Fitting a nanobody to a bacterial DUF5680 domain-containing protein

A surface that mixes charged and nonpolar groups poses two chemical problems at once. A binder has to cover the nonpolar parts closely, yet give each polar group it buries a partner to replace the lost water. This site on a bacterial DUF5680 domain-containing protein is such a surface, with glutamates and arginines lying among leucines, prolines and glycines.

The target sequence: MPMDHREGLLGFLIEAKRATYATEGAVTAVEPALRGSRQLEYRSGSYTYRDIYFGSAFFAGQELVELEGRPLWSMTYAGGLLPDAPAAAEVYGFLRRALREVGPGCVYRGPERVEQGVYTYVNEADGPLDFFHGKEWIEISGRRIYELRYNGGVIVP

The starting binder, a nanobody (VHH) of 121 residues: QWQLVESGGGLVQAGGSLRLSCTASGFGSSIAFMGWYRQTAGNEREWVAWIGTDGRTFYADSVKGRFTISRDNAKNTVYLQMNSLKPEDTAVYYCAAVAFYSRKKAGSIYWGQGTPVTVSS

The predicted pose of the binder on its target:
């Protein structure tokens, strides 16, 4: 990926992820291309963001960024609630708040650490935009109640 | 070597305003994003705002509508206009910059030394 596209991609990802997470997906929801999935889309300038996923308590999906209609970047993910997790709405409410803190230092998921009340969100990312992987989780008093793994990179034709 | 130099911190009454500035120098490449974090005693640094070279801005919910971030690309300077200040805005404010030097990372965050802001009730 050319160096001048890295800034554009980062800014767009922050914008797109805050737009999809800020509304809990309702405003950005579109007719899904895959039966049984949910699909969110966001567009700004020549960039298009798509997130398509299955499930709720445990879920799996893929984000895709296109530039000028061509695939540029993607991330796949899977995760969800672990045994003994609190009610899904409470845990995923906290998760969405943490993910809205996304920033240019790491755009894959949320920041390295977010604490609110008894909840702690942690994200461990490895690798550059070109090829990366990571893991995020949520704890209550040191006990994990949610976990997700992700990986992705730049798409080269 | 690179520097981030903050200014504008100080003591202000609740409801007042302050303007922080931060000038970057000595970076070998362009600075993609500049922004502000803050830290209160006993807590981790908290994001406040980011701005890109194209003028796109992002704000934490706690400051949206009260704080305005702006940037002068020619001077590599970022500003934070803080209005309607509250005692809970009391913190050390850190300038932050994101620059690309290689394909090894999405971006690296570079930190200033911090400028204290105290909002008295």
């Amino acid at each position: 990926m050319p160096m001048d596209h890295r800034e554009g991609l980062l800014g767009f990802l922050i914008e797109a992820k805050r737009a999809t997470y800020a509304t809990e997906g309702a405003v950005t929801a579109v007719e899904p291309a895959l039966r049984g999935s949910r699909q969110l889309e966001y567009r700004s300038g020549s960039y298009t963001y798509r997130d398509i996923y299955f499930g709720s308590a445990f879920f799996a999906g893929q984000e895709l960024v296109e530039l000028e209609g061509r695939p540029l970047w993607s991330m796949t993910y899977a995760g969800g609630l672990l045994p003994d997790a609190p009610a899904a709405a409470e845990v995923y409410g906290f998760l969405r708040r943490a993910l809205r803190e996304v920033g240019p230092g790491c755009v894959y998921r949320g920041p390295e650490r977010v604490e609110q009340g008894v909840y702690t969100y942690v994200n461990e990312a490895d690798g550059p935009l070109d090829f990366f992987h990571g893991k995020e989780w949520i704890e209550i008093s040191g006990r994990r109640i949610y976990e997700l793994r992700y990986n992705g990179g730049v798409i080269v034709p | 070597q690179w520097q981030l130099v903050e200014s504008g911190g100080g003591l202000v009454q609740a409801g007042g305003s302050l303007r922080l500035s931060c000038t970057a120098s000595g970076f070998g490449s362009s600075i993609a994003f500049m922004g502000w974090y803050r830290q209160t005693a006993g807590n981790e640094r908290e994001w406040v705002a980011w701005i890109g070279t194209d003028g796109r801005t992002f704000y934490a919910d706690s400051v949206k509508g009260r704080f305005t971030i702006s940037r002068d690309n020619a001077k590599n300077t970022v500003y934070l206009q803080m209005n309607s200040l509250k005692p809970e805005d009391t913190a050390v404010y850190y300038c932050a910059a994101v620059a690309f030097y290689s394909r090894k990372k999405a971006g690296s965050i570079y930190w200033g030394q911090g400028t204290p802001v105290t909002v008295s009730s």

Every structure and outcome here comes from computational prediction and assessment of the interface, not from measurement. Residues are numbered sequentially along each chain rather than by an antibody scheme. Each mutant is made from the running best, initially the starting design, and compared with it.

1. The edits G52H and K105F place rings in the binder's CDR2 and CDR3 loops. Gly52 only grazes target Glu7, and Lys105 only grazes target Pro128. The pair is predicted to diminish binding. The mutant cannot be placed reliably on the target, so its contacts are unknown. Histidine may need more room than the glycine position offers, but either edit could be responsible.

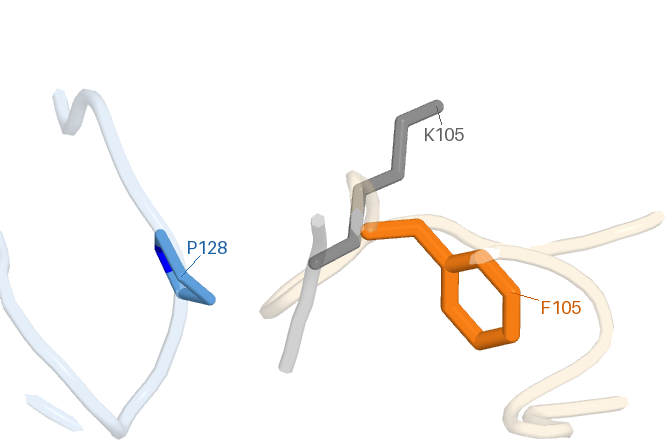
The K105F edit near target Pro128, with the old side chain in gray, the new one in orange and the target in blue. These views use one predicted model apiece and draw its polar contacts as dashes; the discussion ignores those that don't recur across predictions.

2. T53D changes a CDR2 threonine that rests against target Glu7 and hydrogen-bonds to it through both backbone and side chain. Binding is predicted to diminish. No dependable pose emerges, but the chemistry suggests a cause: aspartate removes a hydroxyl donor and sets a negative charge beside the target's carboxylate.

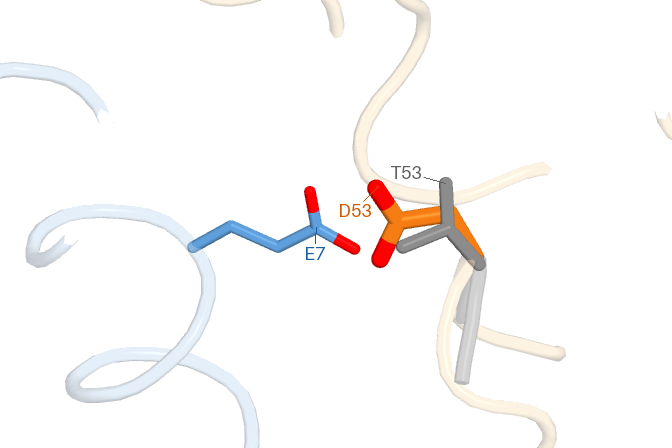
T53D laid onto the earlier design's pose, beside target Glu7.

3. A106P alters a CDR3 alanine that lies against target Leu129. Predicted binding stays about the same, and the edit is not kept. The proline meets target Tyr108, Gly127 and Pro128 instead of Leu129, so it probably exchanges one patch of contact for another of similar worth.

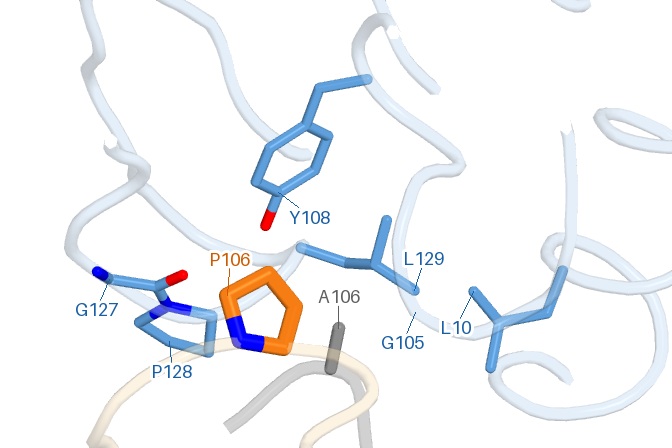
A106P among target Leu10, Gly105, Tyr108, Gly127, Pro128 and Leu129.

4. D54I replaces a CDR2 aspartate at the very edge of contact with target Glu7. This edit is predicted to diminish binding, and it leaves the binder's placement uncertain. Removing an acid near another acid might seem helpful, but aspartate often stabilizes tight turns, and a beta-branched isoleucine may suit this loop poorly.

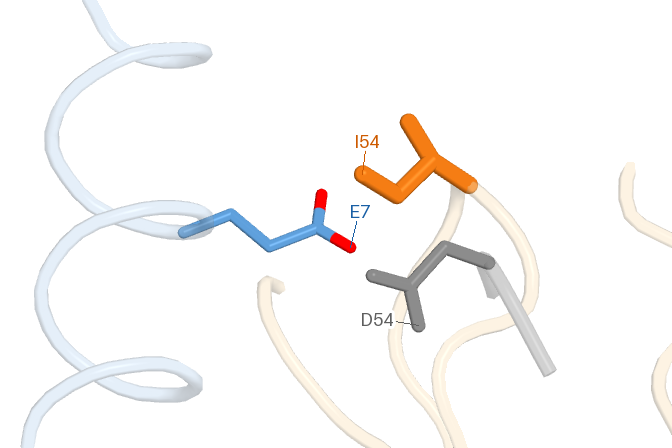
D54I beside target Glu7.

5. A32K and W50F come together. Ala32 in CDR1 touches target Glu7, while Trp50 in CDR2 leans on target Pro104. The prediction is diminished binding, with no trustworthy picture of the new contacts. Lysine may be too long for its position despite its complementary charge, or phenylalanine may cover the proline less well. This mutant cannot separate the two explanations.

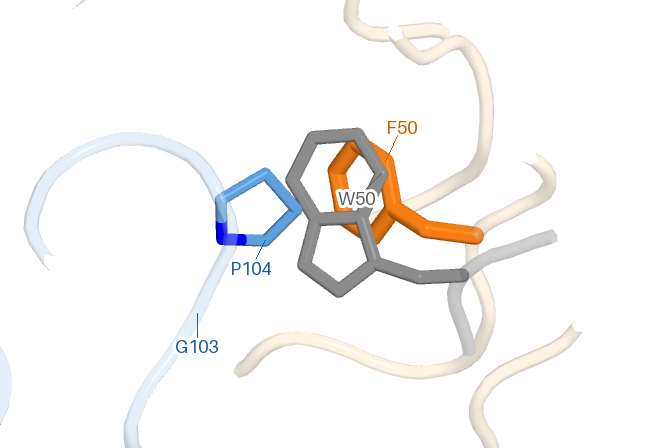
W50F with target Gly103 and Pro104.

6. F33Y and F58I change two of the binder's aromatic residues. Phe33 in CDR1 sits among target Glu7, Leu10, Gly11 and Pro104, and Phe58 in CDR2 covers target Ile14 and Glu15. Together the edits are predicted to diminish binding. The bound arrangement is unresolved, but a buried tyrosine hydroxyl or the loss of a flat ring against the target helix could each be costly.

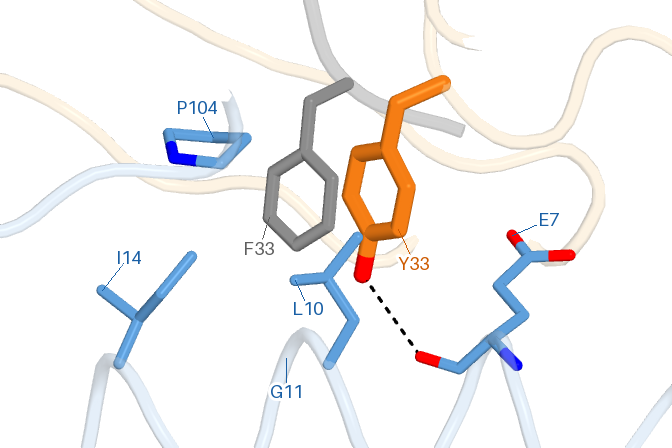
F33Y with target Glu7, Leu10, Gly11, Ile14 and Pro104.

7. G52N gives a side chain to the CDR2 glycine that brushes target Glu7. The edit is predicted to diminish binding, and no reliable complex is obtained. As with the earlier histidine, the position may lack space, or the loop may need a backbone shape that glycine adopts most easily.

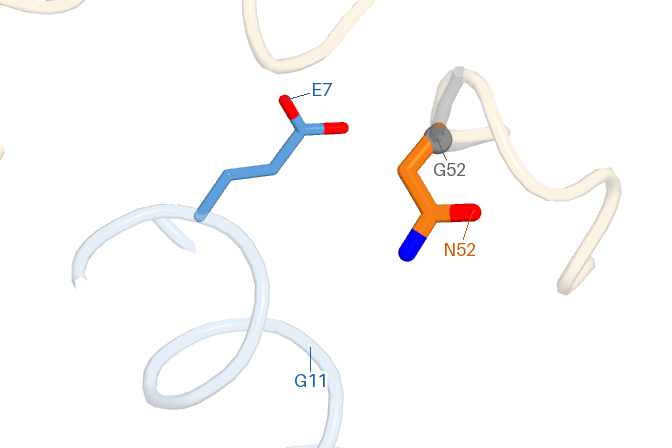
G52N laid onto the earlier design's pose, with target Glu7 and Gly11.

8. R56K swaps one positive residue for another in CDR2. Arg56 forms a salt bridge with target Glu15, and it both touches target Gly11 and hydrogen-bonds to its backbone. Predicted binding is essentially unchanged, so arginine stays. The lysine retains only the salt bridge, which suggests that charge pairing is the main job here.

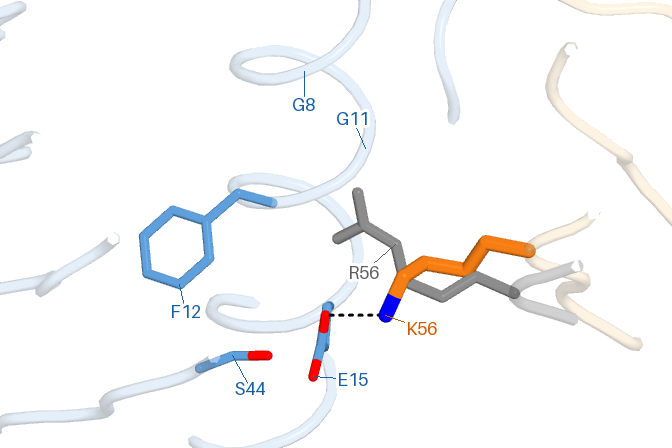
R56K with target Gly8, Gly11, Phe12, Glu15 and Ser44.

9. R56T and R103T remove two binder arginines. Arg56 engages target Gly11 and Glu15, whereas Arg103 in CDR3 scarcely reaches target Pro128. Diminished binding is predicted, and the new contacts cannot be assigned. A short, neutral threonine cannot make the salt bridge that lysine preserves, which is a plausible cause, although R103T may contribute.

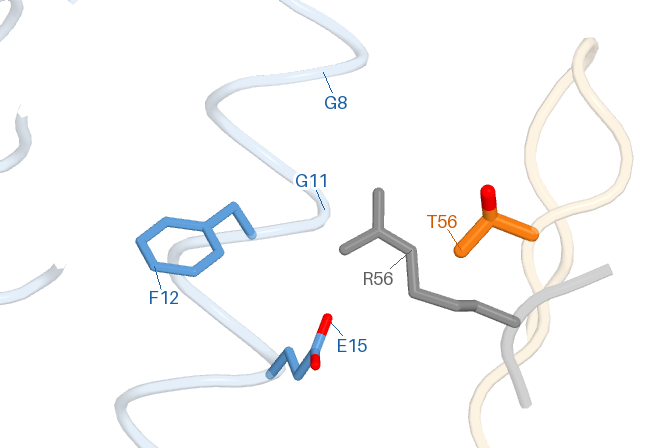
R56T with target Gly8, Gly11, Phe12 and Glu15.

10. F33H changes only the CDR1 ring nestled among target Glu7, Leu10, Gly11 and Pro104. It is predicted to diminish binding and yields no convincing pose. Histidine and the earlier tyrosine both add polarity, so this largely nonpolar spot probably prefers a plain hydrocarbon ring.

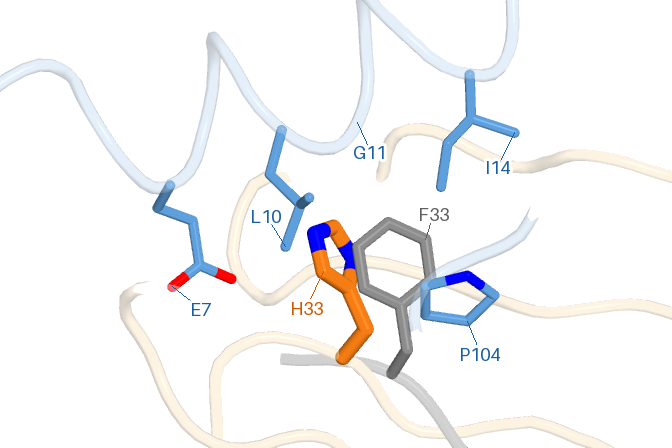
F33H with target Glu7, Leu10, Gly11, Ile14 and Pro104.

11. G107A adds a methyl group to a CDR3 glycine in faint contact with target Gly105. The edit is predicted to boost binding, and this mutant becomes the running best. The alanine merely skims target Leu10, Pro104 and Gly105, while binder Ala106 loses its contact with target Leu129. These contacts do not readily explain the gain, though alanine may help by stiffening the loop.

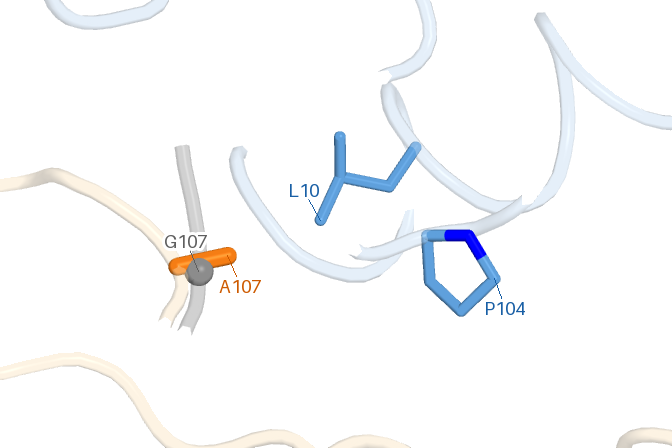
G107A near target Leu10 and Pro104.

12. R56L and F58I put aliphatic side chains in CDR2. Arg56 bonds to target Gly11 and Glu15, and Phe58 now lies across target Gly11, Ile14 and Glu15. Binding is predicted to diminish sharply, with no secure placement for the mutant. Losing both a salt bridge and an aromatic face along one helix is a likely reason, but neither edit is tested alone.

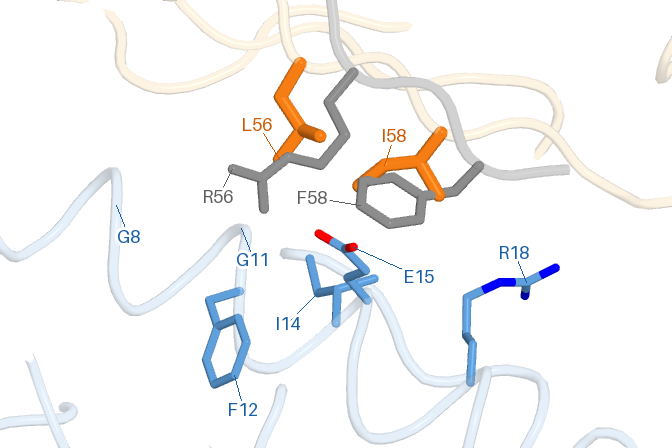
R56L and F58I with target Gly8, Gly11, Phe12, Ile14, Glu15 and Arg18.

13. A32S and F100L alter CDR1 and CDR3. In the running best, Ala32 touches target Glu7, and Phe100 rests on target Met3, Arg6 and Leu10. The combination is predicted to boost binding, and both edits are carried forward. Ser32 adds a hydrogen bond to target Glu7, and Leu100 meets target Met3, Arg6 and Glu7. Elsewhere, binder Lys104 gains a backbone-to-backbone hydrogen bond with target Gly127, and binder Ala106 reaches target Tyr108. The benefit could come from the new hydroxyl, a resettled CDR3 or both.

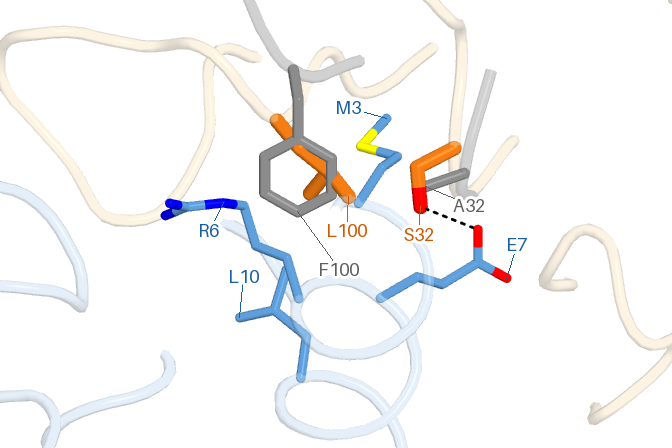
A32S and F100L with target Met3, Arg6, Glu7 and Leu10.

14. A106L enlarges the CDR3 alanine, which now contacts target Tyr108 and Leu129. A large boost in binding is predicted, making this the running best. Leucine keeps those partners, adds target Leu10 and Cys106, and forms a backbone-to-backbone hydrogen bond with target Gly127. Binder Glu44 also gains a salt bridge with target Arg113, while binder Leu100 leaves target Met3. Leucine probably fills a hydrophobic hollow that alanine and proline are too compact to fill, although proline is tested only in the starting design.

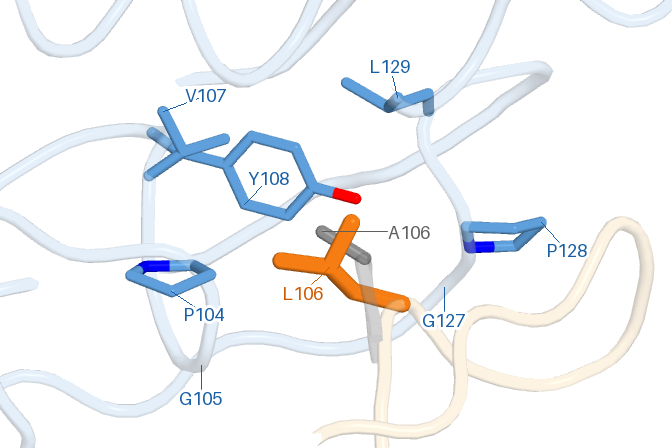
A106L among target Pro104, Gly105, Val107, Tyr108, Gly127, Pro128 and Leu129.

15. G52N is applied to this running best, where Gly52 still only brushes target Glu7. It is again predicted to diminish binding, and glycine stays. This time the contacts can be read: Asn52 presses on target Glu7, and binder Phe33 reaches target Ile14. However, binder Arg56 loses its hydrogen bond and packing with target Gly11, and binder Glu44 loses its salt bridge with target Arg113. The added bulk seems to shift the binder away from other partners.

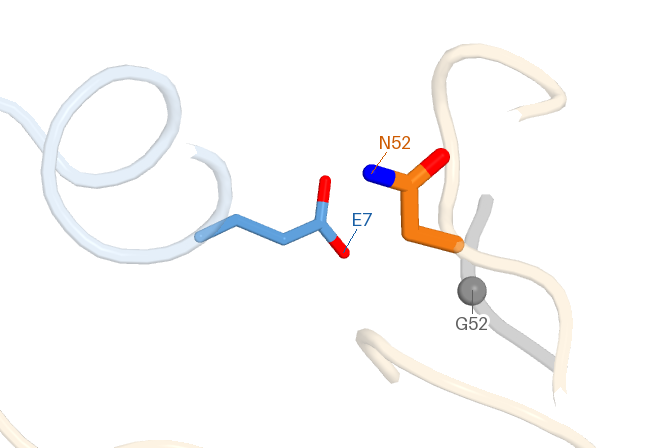
G52N beside target Glu7.

The overall best design is mutant 14, which carries A32S, F100L, A106L and G107A. It is predicted to bind far better than the starting design, and its interface is modelled with confidence.

Its sequence: QWQLVESGGGLVQAGGSLRLSCTASGFGSSISFMGWYRQTAGNEREWVAWIGTDGRTFYADSVKGRFTISRDNAKNTVYLQMNSLKPEDTAVYYCAAVALYSRKKLASIYWGQGTPVTVSS

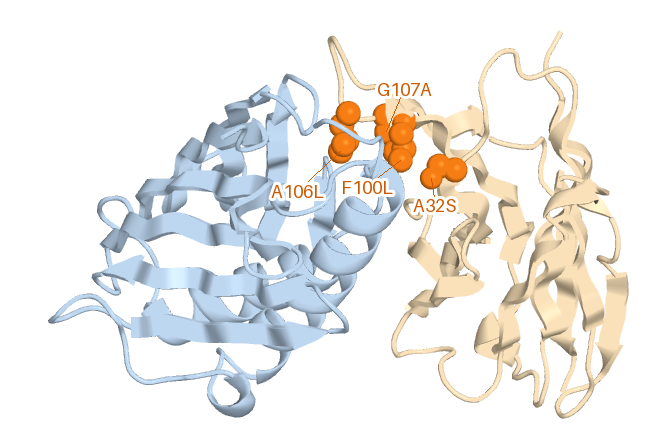
The whole final complex, with the target in pale blue, the binder in pale orange and the side chains that differ from the start as orange spheres.

For this target, the predictions most clearly favor a sizeable aliphatic side chain at binder position 106, where leucine lies among target Leu10, Cys106, Tyr108 and Leu129, along with alanine at binder position 107. They also favor a nonpolar ring at binder position 33, against target Leu10 and Pro104. Binder Trp50, Phe58 and Leu100 extend the packing, although each is varied only alongside another edit.

On the polar side, the predictions favor small hydrogen-bond donors around target Glu7: binder Thr53 and, less certainly, Ser32. Target Glu15 appears to want a positive partner at binder position 56, either arginine or lysine. Binder Glu44 and Asp61 form modelled salt bridges with target arginines, but their importance is untested. The changes to avoid are added bulk at binder position 52, an acid at 53, isoleucine at 54, a more polar ring at 33, and probably the loss of the charge at 56 or the ring at 58.